Student: The target is the HicB-like antitoxin of toxin-antitoxin system domain-containing protein, possibly just one domain of it.

Target sequence: MTKQKFVVLIEKDEDDVYIGTVPELKGCYSYGDTLDELMENIREAILAHLELLKSRNEPLPPIKFQGIQEIEIEA

Starting minibinder: GVSERNERRARRLAEMYNNIEYLGSEFRKGPPDPESYKRVIRMARRAKKRVEKVMASVDDDEDEEIKDFLIELLERLESMERELREFL

Tutor: All structures and outcomes here are computational predictions of the binding interface, not measurements.

Student: The first design makes Glu4Ala and Asn19Ser in the binder's first helix. Glu4 has no lasting target contact, while Asn19 rests on target Tyr29 and hydrogen-bonds to His49 and the Gly27 backbone. Is affinity expected to increase?

Tutor: Yes, an increase is expected, and this becomes the reference, our best design so far. Ser19 keeps only the Gly27 bond, and Ala4 stays uninvolved. A smaller residue may fit better at 19, but the contacts don't explain the gain.

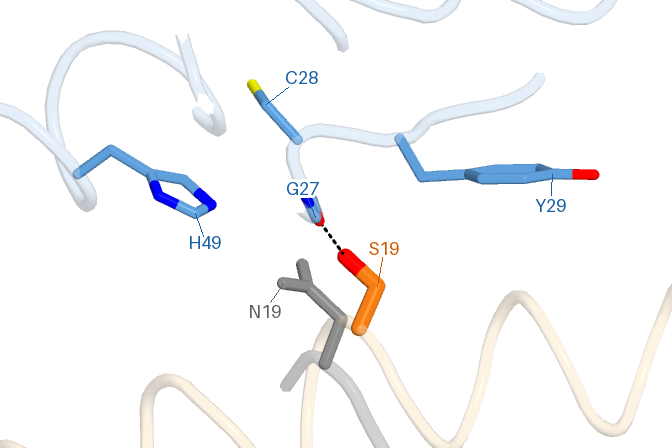
Asn19Ser near target Gly27, Tyr29 and His49, with the old side chain gray, the new one orange and target residues blue. These views use one predicted model apiece and draw its polar contacts as dashes; only those that persist from model to model count as bonds in the text.

Student: Arg9 forms a salt bridge with target Asp15; Glu26 forms one with target Arg56 and touches Leu52. Do Arg9Lys and Glu26Asp loosen the hold?

Tutor: Yes, the predicted hold is reduced. Both bridges survive, but Lys9 stops packing against Asp15, and binder Arg39 loses its bridge to Glu44. Preserving charge apparently needn't preserve fit.

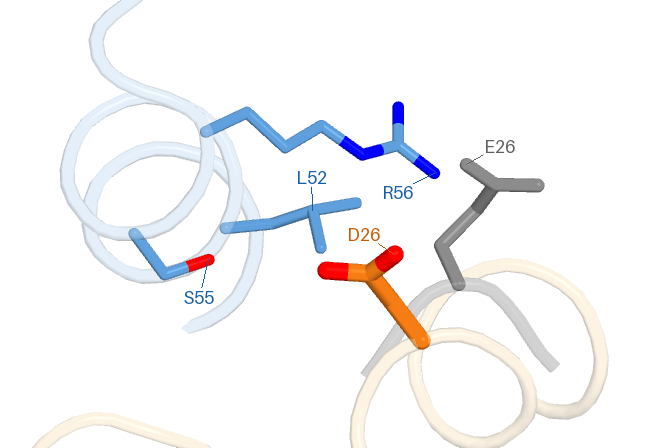
Glu26Asp near target Leu52, Ser55 and Arg56.

Student: Arg50, in the second helix, pairs with target Asp33 and lies against Val17 and Tyr31. Do Arg9Tyr and Arg50Val bind more firmly than the reference?

Tutor: No, much less firmly in the prediction. Tyr9 still touches Asp15 and Val50 touches Tyr31, but both salt bridges vanish. These acidic target residues probably need positive partners.

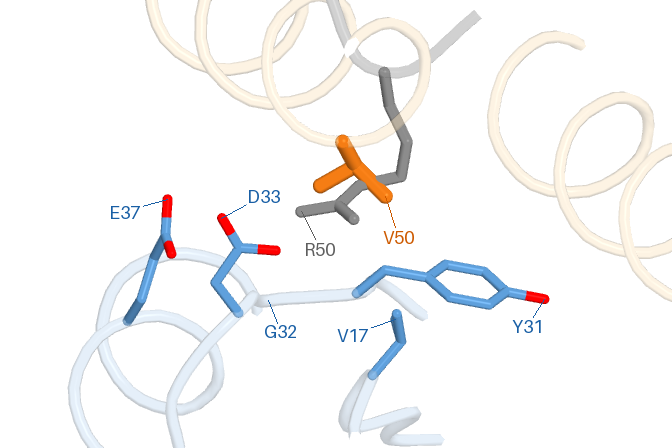
Arg50Val near target Val17, Tyr31 and Asp33.

Student: Ser19 bonds to target Gly27, and Leu23 sits against Ala48 and His49 on a target helix. Should Ser19Ile with Leu23Phe raise affinity?

Tutor: No, a decrease is expected. Ile19 trades the hydrogen bond for contact with Tyr29, Phe23 also reaches Leu52, and binder Arg9 lets go of Asp15. The added bulk may shift the binder's helix.

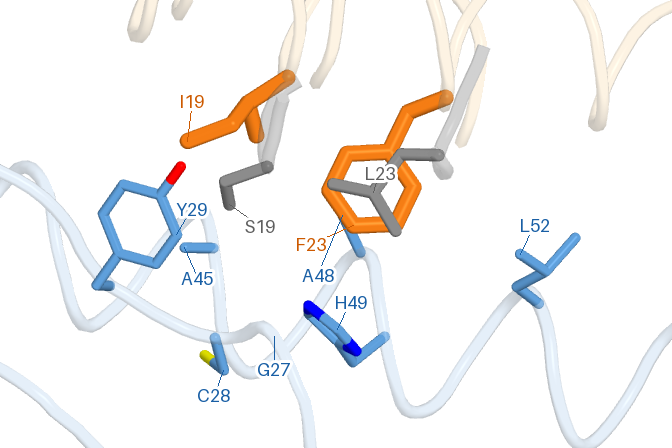
Leu23Phe and Ser19Ile near target Gly27, Tyr29, Ala48, His49 and Leu52.

Student: Arg12 forms salt bridges with target Asp13, Glu14 and Asp15, plus a backbone hydrogen bond with Tyr31. Does Arg12Leu with Leu23Ile weaken the grip?

Tutor: Yes, the modelled grip weakens. Leu12 keeps the backbone bond and leans on Tyr31, while Ile23 retains leucine's partners. Plausibly, the new packing is too little to repay the lost charge pairing.

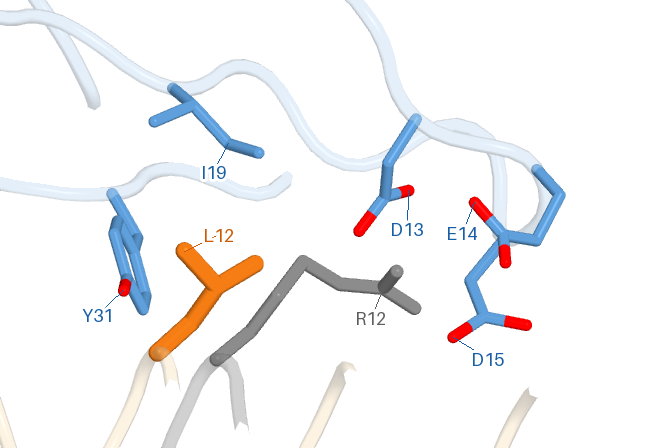
Arg12Leu near target Asp13, Glu14, Asp15 and Tyr31.

Student: Take Arg12Leu and Leu23Ile again, adding Met16Phe and Glu26Ser. Met16 rests on target Tyr31, and Glu26 pairs with Arg56. Is the target held more firmly than by the reference?

Tutor: No, far less firmly, as computed. Leu12 moves to target Ile19, Phe16 spreads across Tyr29, Ser30 and Tyr31, and Ser26 hydrogen-bonds to Arg56. Losing salt bridges at both ends of the helix may add up, though no single edit can be blamed.

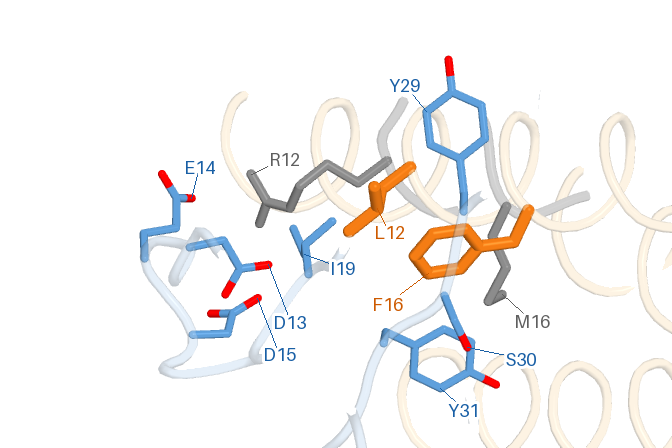
Arg12Leu and Met16Phe near target Asp13, Ile19, Tyr29 and Tyr31.

Student: What about Glu26Tyr and Ser36Asn? Glu26 contacts target Leu52 and Arg56, and Ser36 hydrogen-bonds to Glu51. Is higher affinity expected?

Tutor: No, a large decrease is expected. Tyr26 gains contacts with Ser55 and Arg56 but has no salt bridge, and Asn36 merely touches Glu51. Binder Arg39 loses Glu44, and binder Asp33 approaches the like-charged Glu51. The larger residues may unsettle this region.

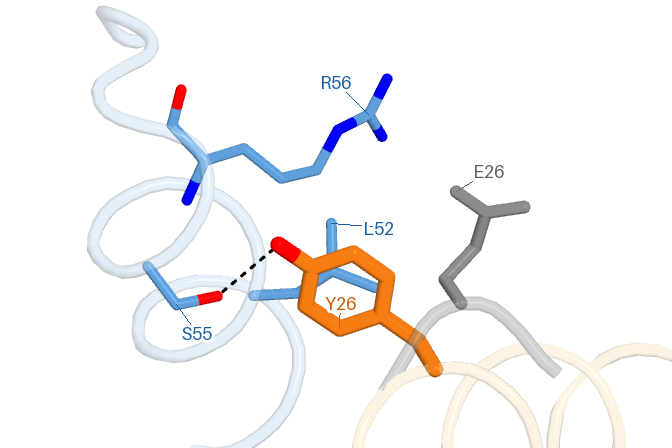
Glu26Tyr near target Leu52, Ser55 and Arg56.

Student: Arg5 touches target Glu14 and pairs with Asp15, while Lys53 pairs with target Asp33. Do Arg5Gln and Lys53Pro reduce the hold?

Tutor: Yes, a weaker hold is predicted. Gln5 hydrogen-bonds to Glu14, but Pro53 finds no steady partner. Removing positive charges beside acids is a likely cause, and proline can also disrupt a helix.

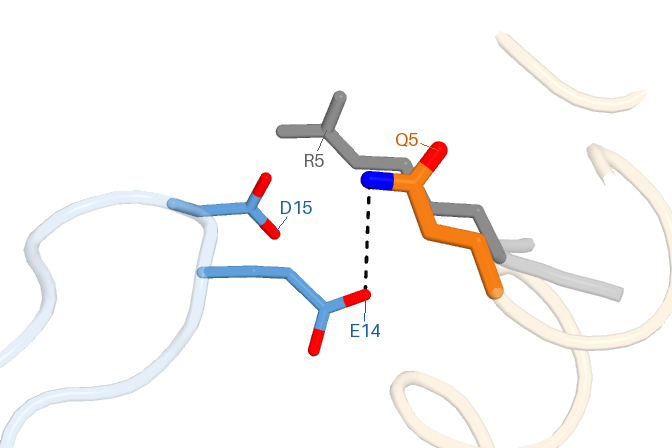
Arg5Gln near target Glu14 and Asp15.

Student: Glu15 only grazes target Tyr29, and Pro32, in the binder's loop, has no stable contact. Do Glu15Lys and Pro32Val give firmer binding than the reference?

Tutor: Yes, firmer in the prediction, so this is the new reference. Lys15 lies against Tyr29, and Val32 brushes Glu51 and Ser55. Lysine's long chain can cover a ring, and its charge may suit this acidic target, though either edit could be responsible.

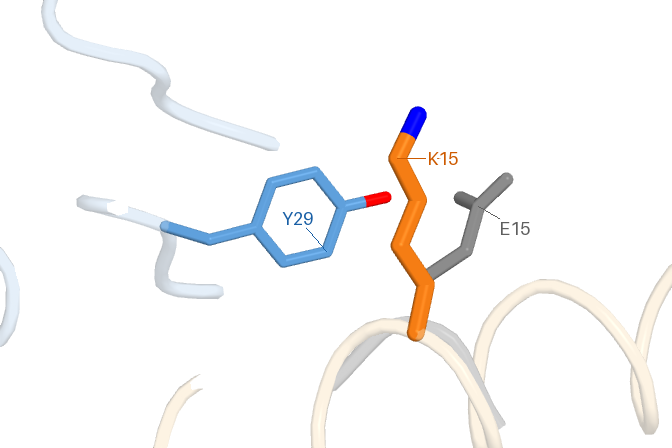
Glu15Lys near target Tyr29.

Student: Next come Met16Asp, Leu23Met, Asp33Lys and Met43Thr. Met16 covers target Tyr29 and Tyr31, Leu23 meets Ala48 and His49, binder Asp33 skims Glu51, and Met43 rests on Ala45. Should affinity rise?

Tutor: No, a steep fall is expected. The binder has no reliably predicted placement, so there are no new contacts to interpret. Burying a charge at 16 and shortening the nonpolar side chain at 43 are plausible culprits.

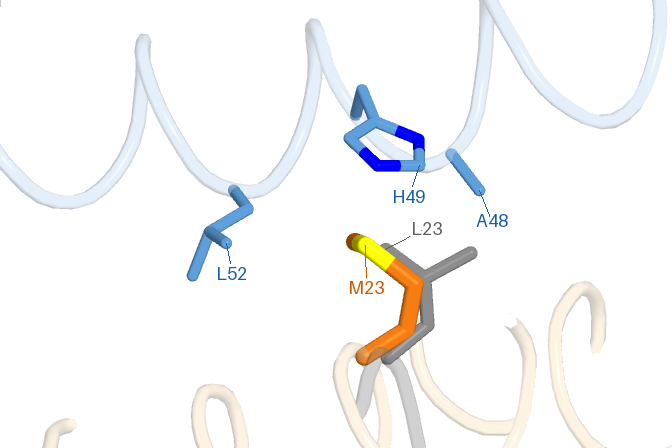
Leu23Met near target Ala48, His49 and Leu52.

Student: Glu26 engages target Leu52 and Arg56, and Arg46 packs against and hydrogen-bonds to Asn41. Do Glu26Ala and Arg46Lys loosen the hold?

Tutor: No, the predicted hold is about the same, and the reference stays. Ala26 still touches Leu52, and Lys46 keeps the Asn41 bond. The salt bridge at 26 therefore looks dispensable here, so earlier losses may reflect fit or the accompanying edits.

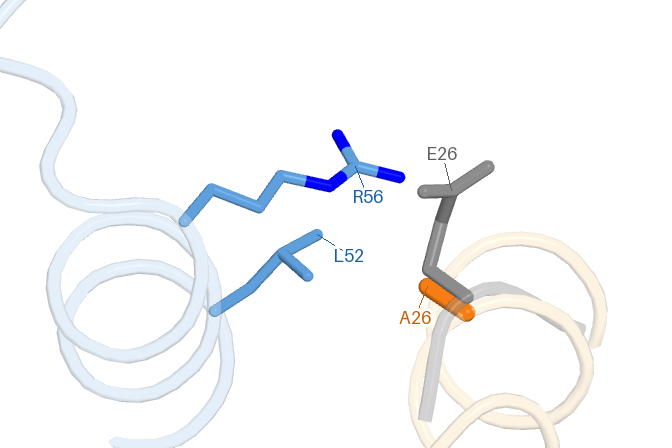
Glu26Ala near target Leu52 and Arg56.

Student: Consider Arg9Gln, Val40Tyr, Arg50Glu and Lys53Tyr. Arg9 pairs with target Asp15, Arg50 and Lys53 with target Asp33, and Val40 has no regular partner. Does this bind more firmly than the reference?

Tutor: No, it is modelled as far weaker. Tyr40 reaches Ala48, but Gln9 and Tyr53 disengage, and Glu50 sits near target Glu37. Replacing attraction with repulsion probably outweighs the added packing.

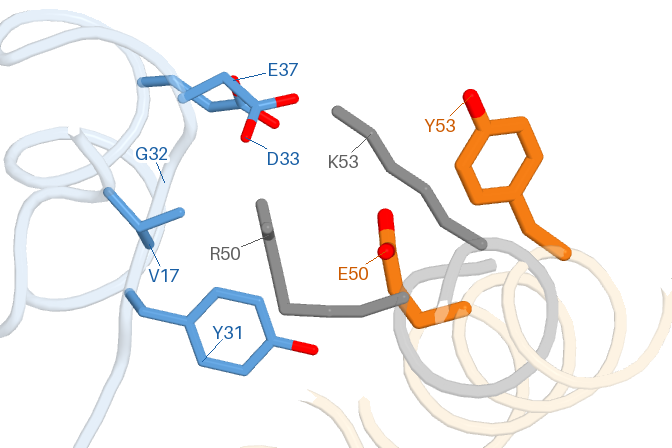
Arg50Glu and Lys53Tyr near target Asp33 and Glu37.

Student: Arg39 lies along target Glu44, Leu47 and Ala48, forming a salt bridge with Glu44. Ser36 touches Glu51, Met16 both target tyrosines, and Arg9 Asp15. Are Arg9Glu, Met16Ile, Ser36Gln and Arg39Lys expected to raise affinity?

Tutor: No, a large drop is expected. Glu9 leaves Asp15, and Lys39 abandons arginine's partners for Glu51. Ile16 and Gln36 keep their neighbours, so the charge reversal at 9 and the lost packing at 39 are the likelier causes.

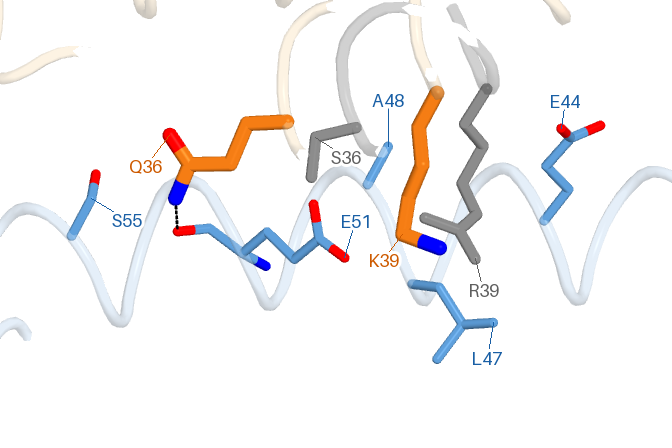
Arg39Lys and Ser36Gln near target Glu44, Leu47, Ala48 and Glu51.

Student: Now Tyr22Glu, Gly30Asn, Asp33Pro and Val51Ile. Tyr22 leans on target His49 and Leu52, binder Asp33 skims Glu51, and Gly30 and Val51 make no lasting contact. Is the hold reduced?

Tutor: No, the predicted hold becomes firmer, making this the reference. Glu22 keeps Leu52 and pairs with Arg56, Pro33 settles against Glu51, Asn30 grazes Ser55, and Ile51 stays clear of the target. The new salt bridge and the removal of an acid near Glu51 may both help, but neither is tested alone.

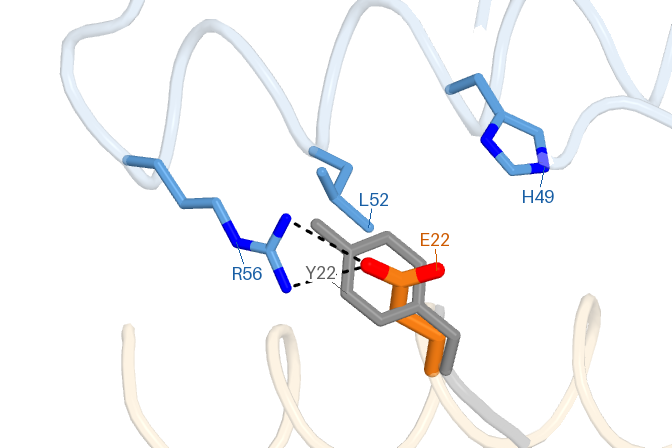
Tyr22Glu near target His49, Leu52 and Arg56.

Student: Glu22 and Glu26 now share target Arg56, while Arg39 and Arg42 share Glu44. Do Glu22Leu, Glu26Asp, Arg39Glu and Arg42Met hold the target more firmly than the reference?

Tutor: No, far less firmly by prediction. Asp26 keeps its contacts, but Leu22 retains only Leu52, Glu39 hardly reaches the target, and Met42 disengages. Leaving Glu44 facing an acid instead of the two arginines probably costs much.

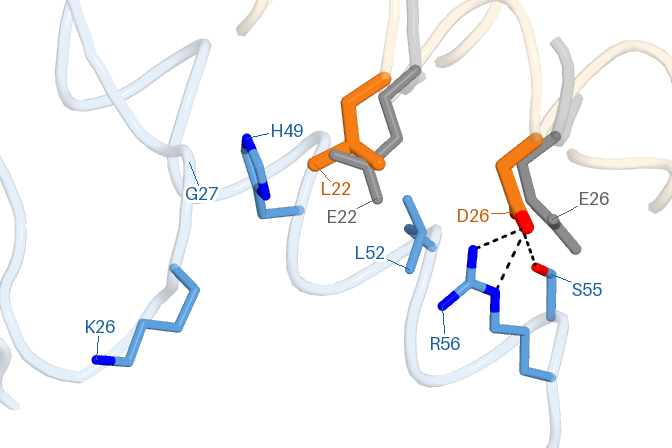
Glu26Asp and Glu22Leu near target Leu52, Ser55 and Arg56.

Student: What of Arg12Leu and Met16Phe by themselves? Arg12 currently pairs with target Asp13 and Glu14 and bonds to Tyr31, which Met16 also touches. Is an affinity gain expected?

Tutor: No, little change is expected, and the reference stands. Leu12 contacts target Ile19, Phe16 covers both tyrosines, and binder Arg46 and Ala47 gain backbone hydrogen bonds with Tyr31. These may offset the lost bridges. The pair's earlier setback could thus stem from its companion edits or the different reference.

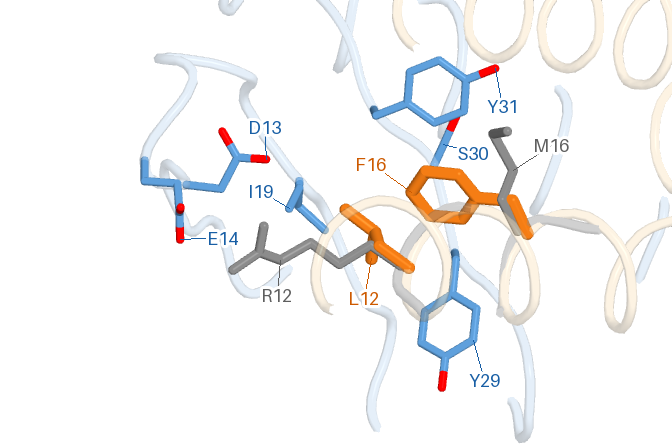
Arg12Leu and Met16Phe near target Asp13, Glu14, Ile19, Tyr29 and Tyr31.

Student: Ser19 hydrogen-bonds to target Gly27 and His49, and Arg50 touches Val17 and pairs with Asp33. Do Ser19Met and Arg50Ile weaken the hold?

Tutor: Yes, the computed hold is much weaker. Met19 presses against Gly27, Cys28, Tyr29, Ala45 and His49 without those hydrogen bonds, and Ile50 touches only Tyr31. Binder Glu22 also loses Leu52 and Arg56. Crowding at 19 and lost charge at 50 would both fit the earlier designs.

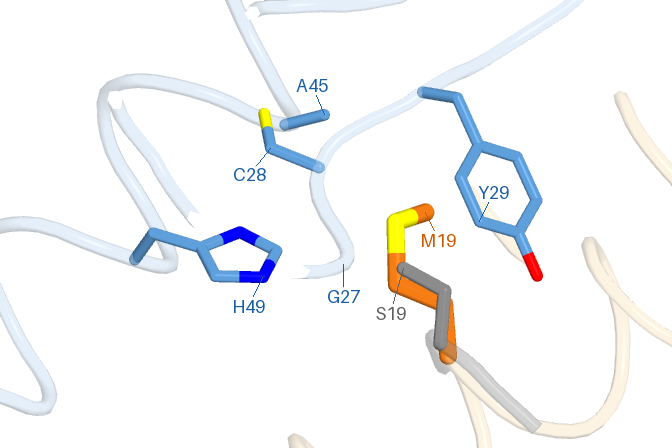
Ser19Met near target Gly27, Cys28, Tyr29, Ala45 and His49.

Student: Which design is best overall?

Tutor: The one carrying Glu4Ala, Glu15Lys, Asn19Ser, Tyr22Glu, Gly30Asn, Pro32Val, Asp33Pro and Val51Ile. It is predicted to bind far better than the start, with a confidently modelled interface.

Final sequence: GVSARNERRARRLAKMYNSIEELGSEFRKNPVPPESYKRVIRMARRAKKRIEKVMASVDDDEDEEIKDFLIELLERLESMERELREFL

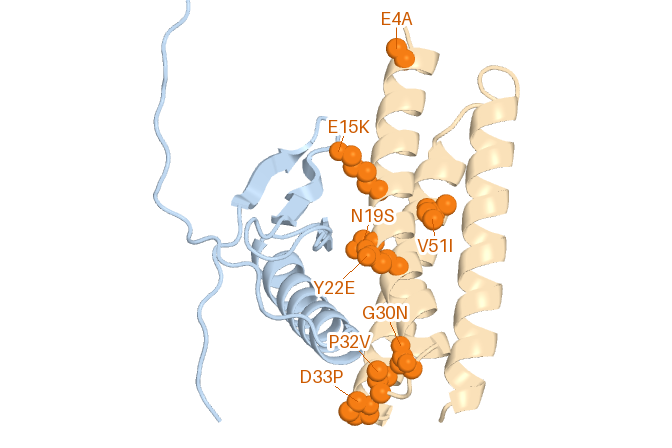
The whole final complex, with the target pale blue, the binder pale orange and side chains that differ from the start as orange spheres.

Student: What does this target want from a binder?

Tutor: The predictions favor positive side chains facing its acids: binder Arg5, Arg8, Arg9 and Arg12 at target Asp13 through Asp15, Arg39 and Arg42 at Glu44, and Arg50 and Lys53 at Asp33. Between these, they favor nonpolar packing, with binder Met16 on target Tyr31, Leu23 and Phe27 around Leu52, and Met43 on Ala45.

Binder position 19 seems to want a small hydrogen-bonding residue, and 22 suits a glutamate facing target Arg56. Near target Glu51, serine at 36 and uncharged loop residues fare well. There is some latitude: leucine at 12 with phenylalanine at 16 is tolerated, as is alanine at 26 with lysine at 46.

Since the edits come in groups, each preference is an inference. Still, the predictions argue against acids at 9, 16, 39 or 50, bulk at 19, and giving up salt bridges without a compensating fit.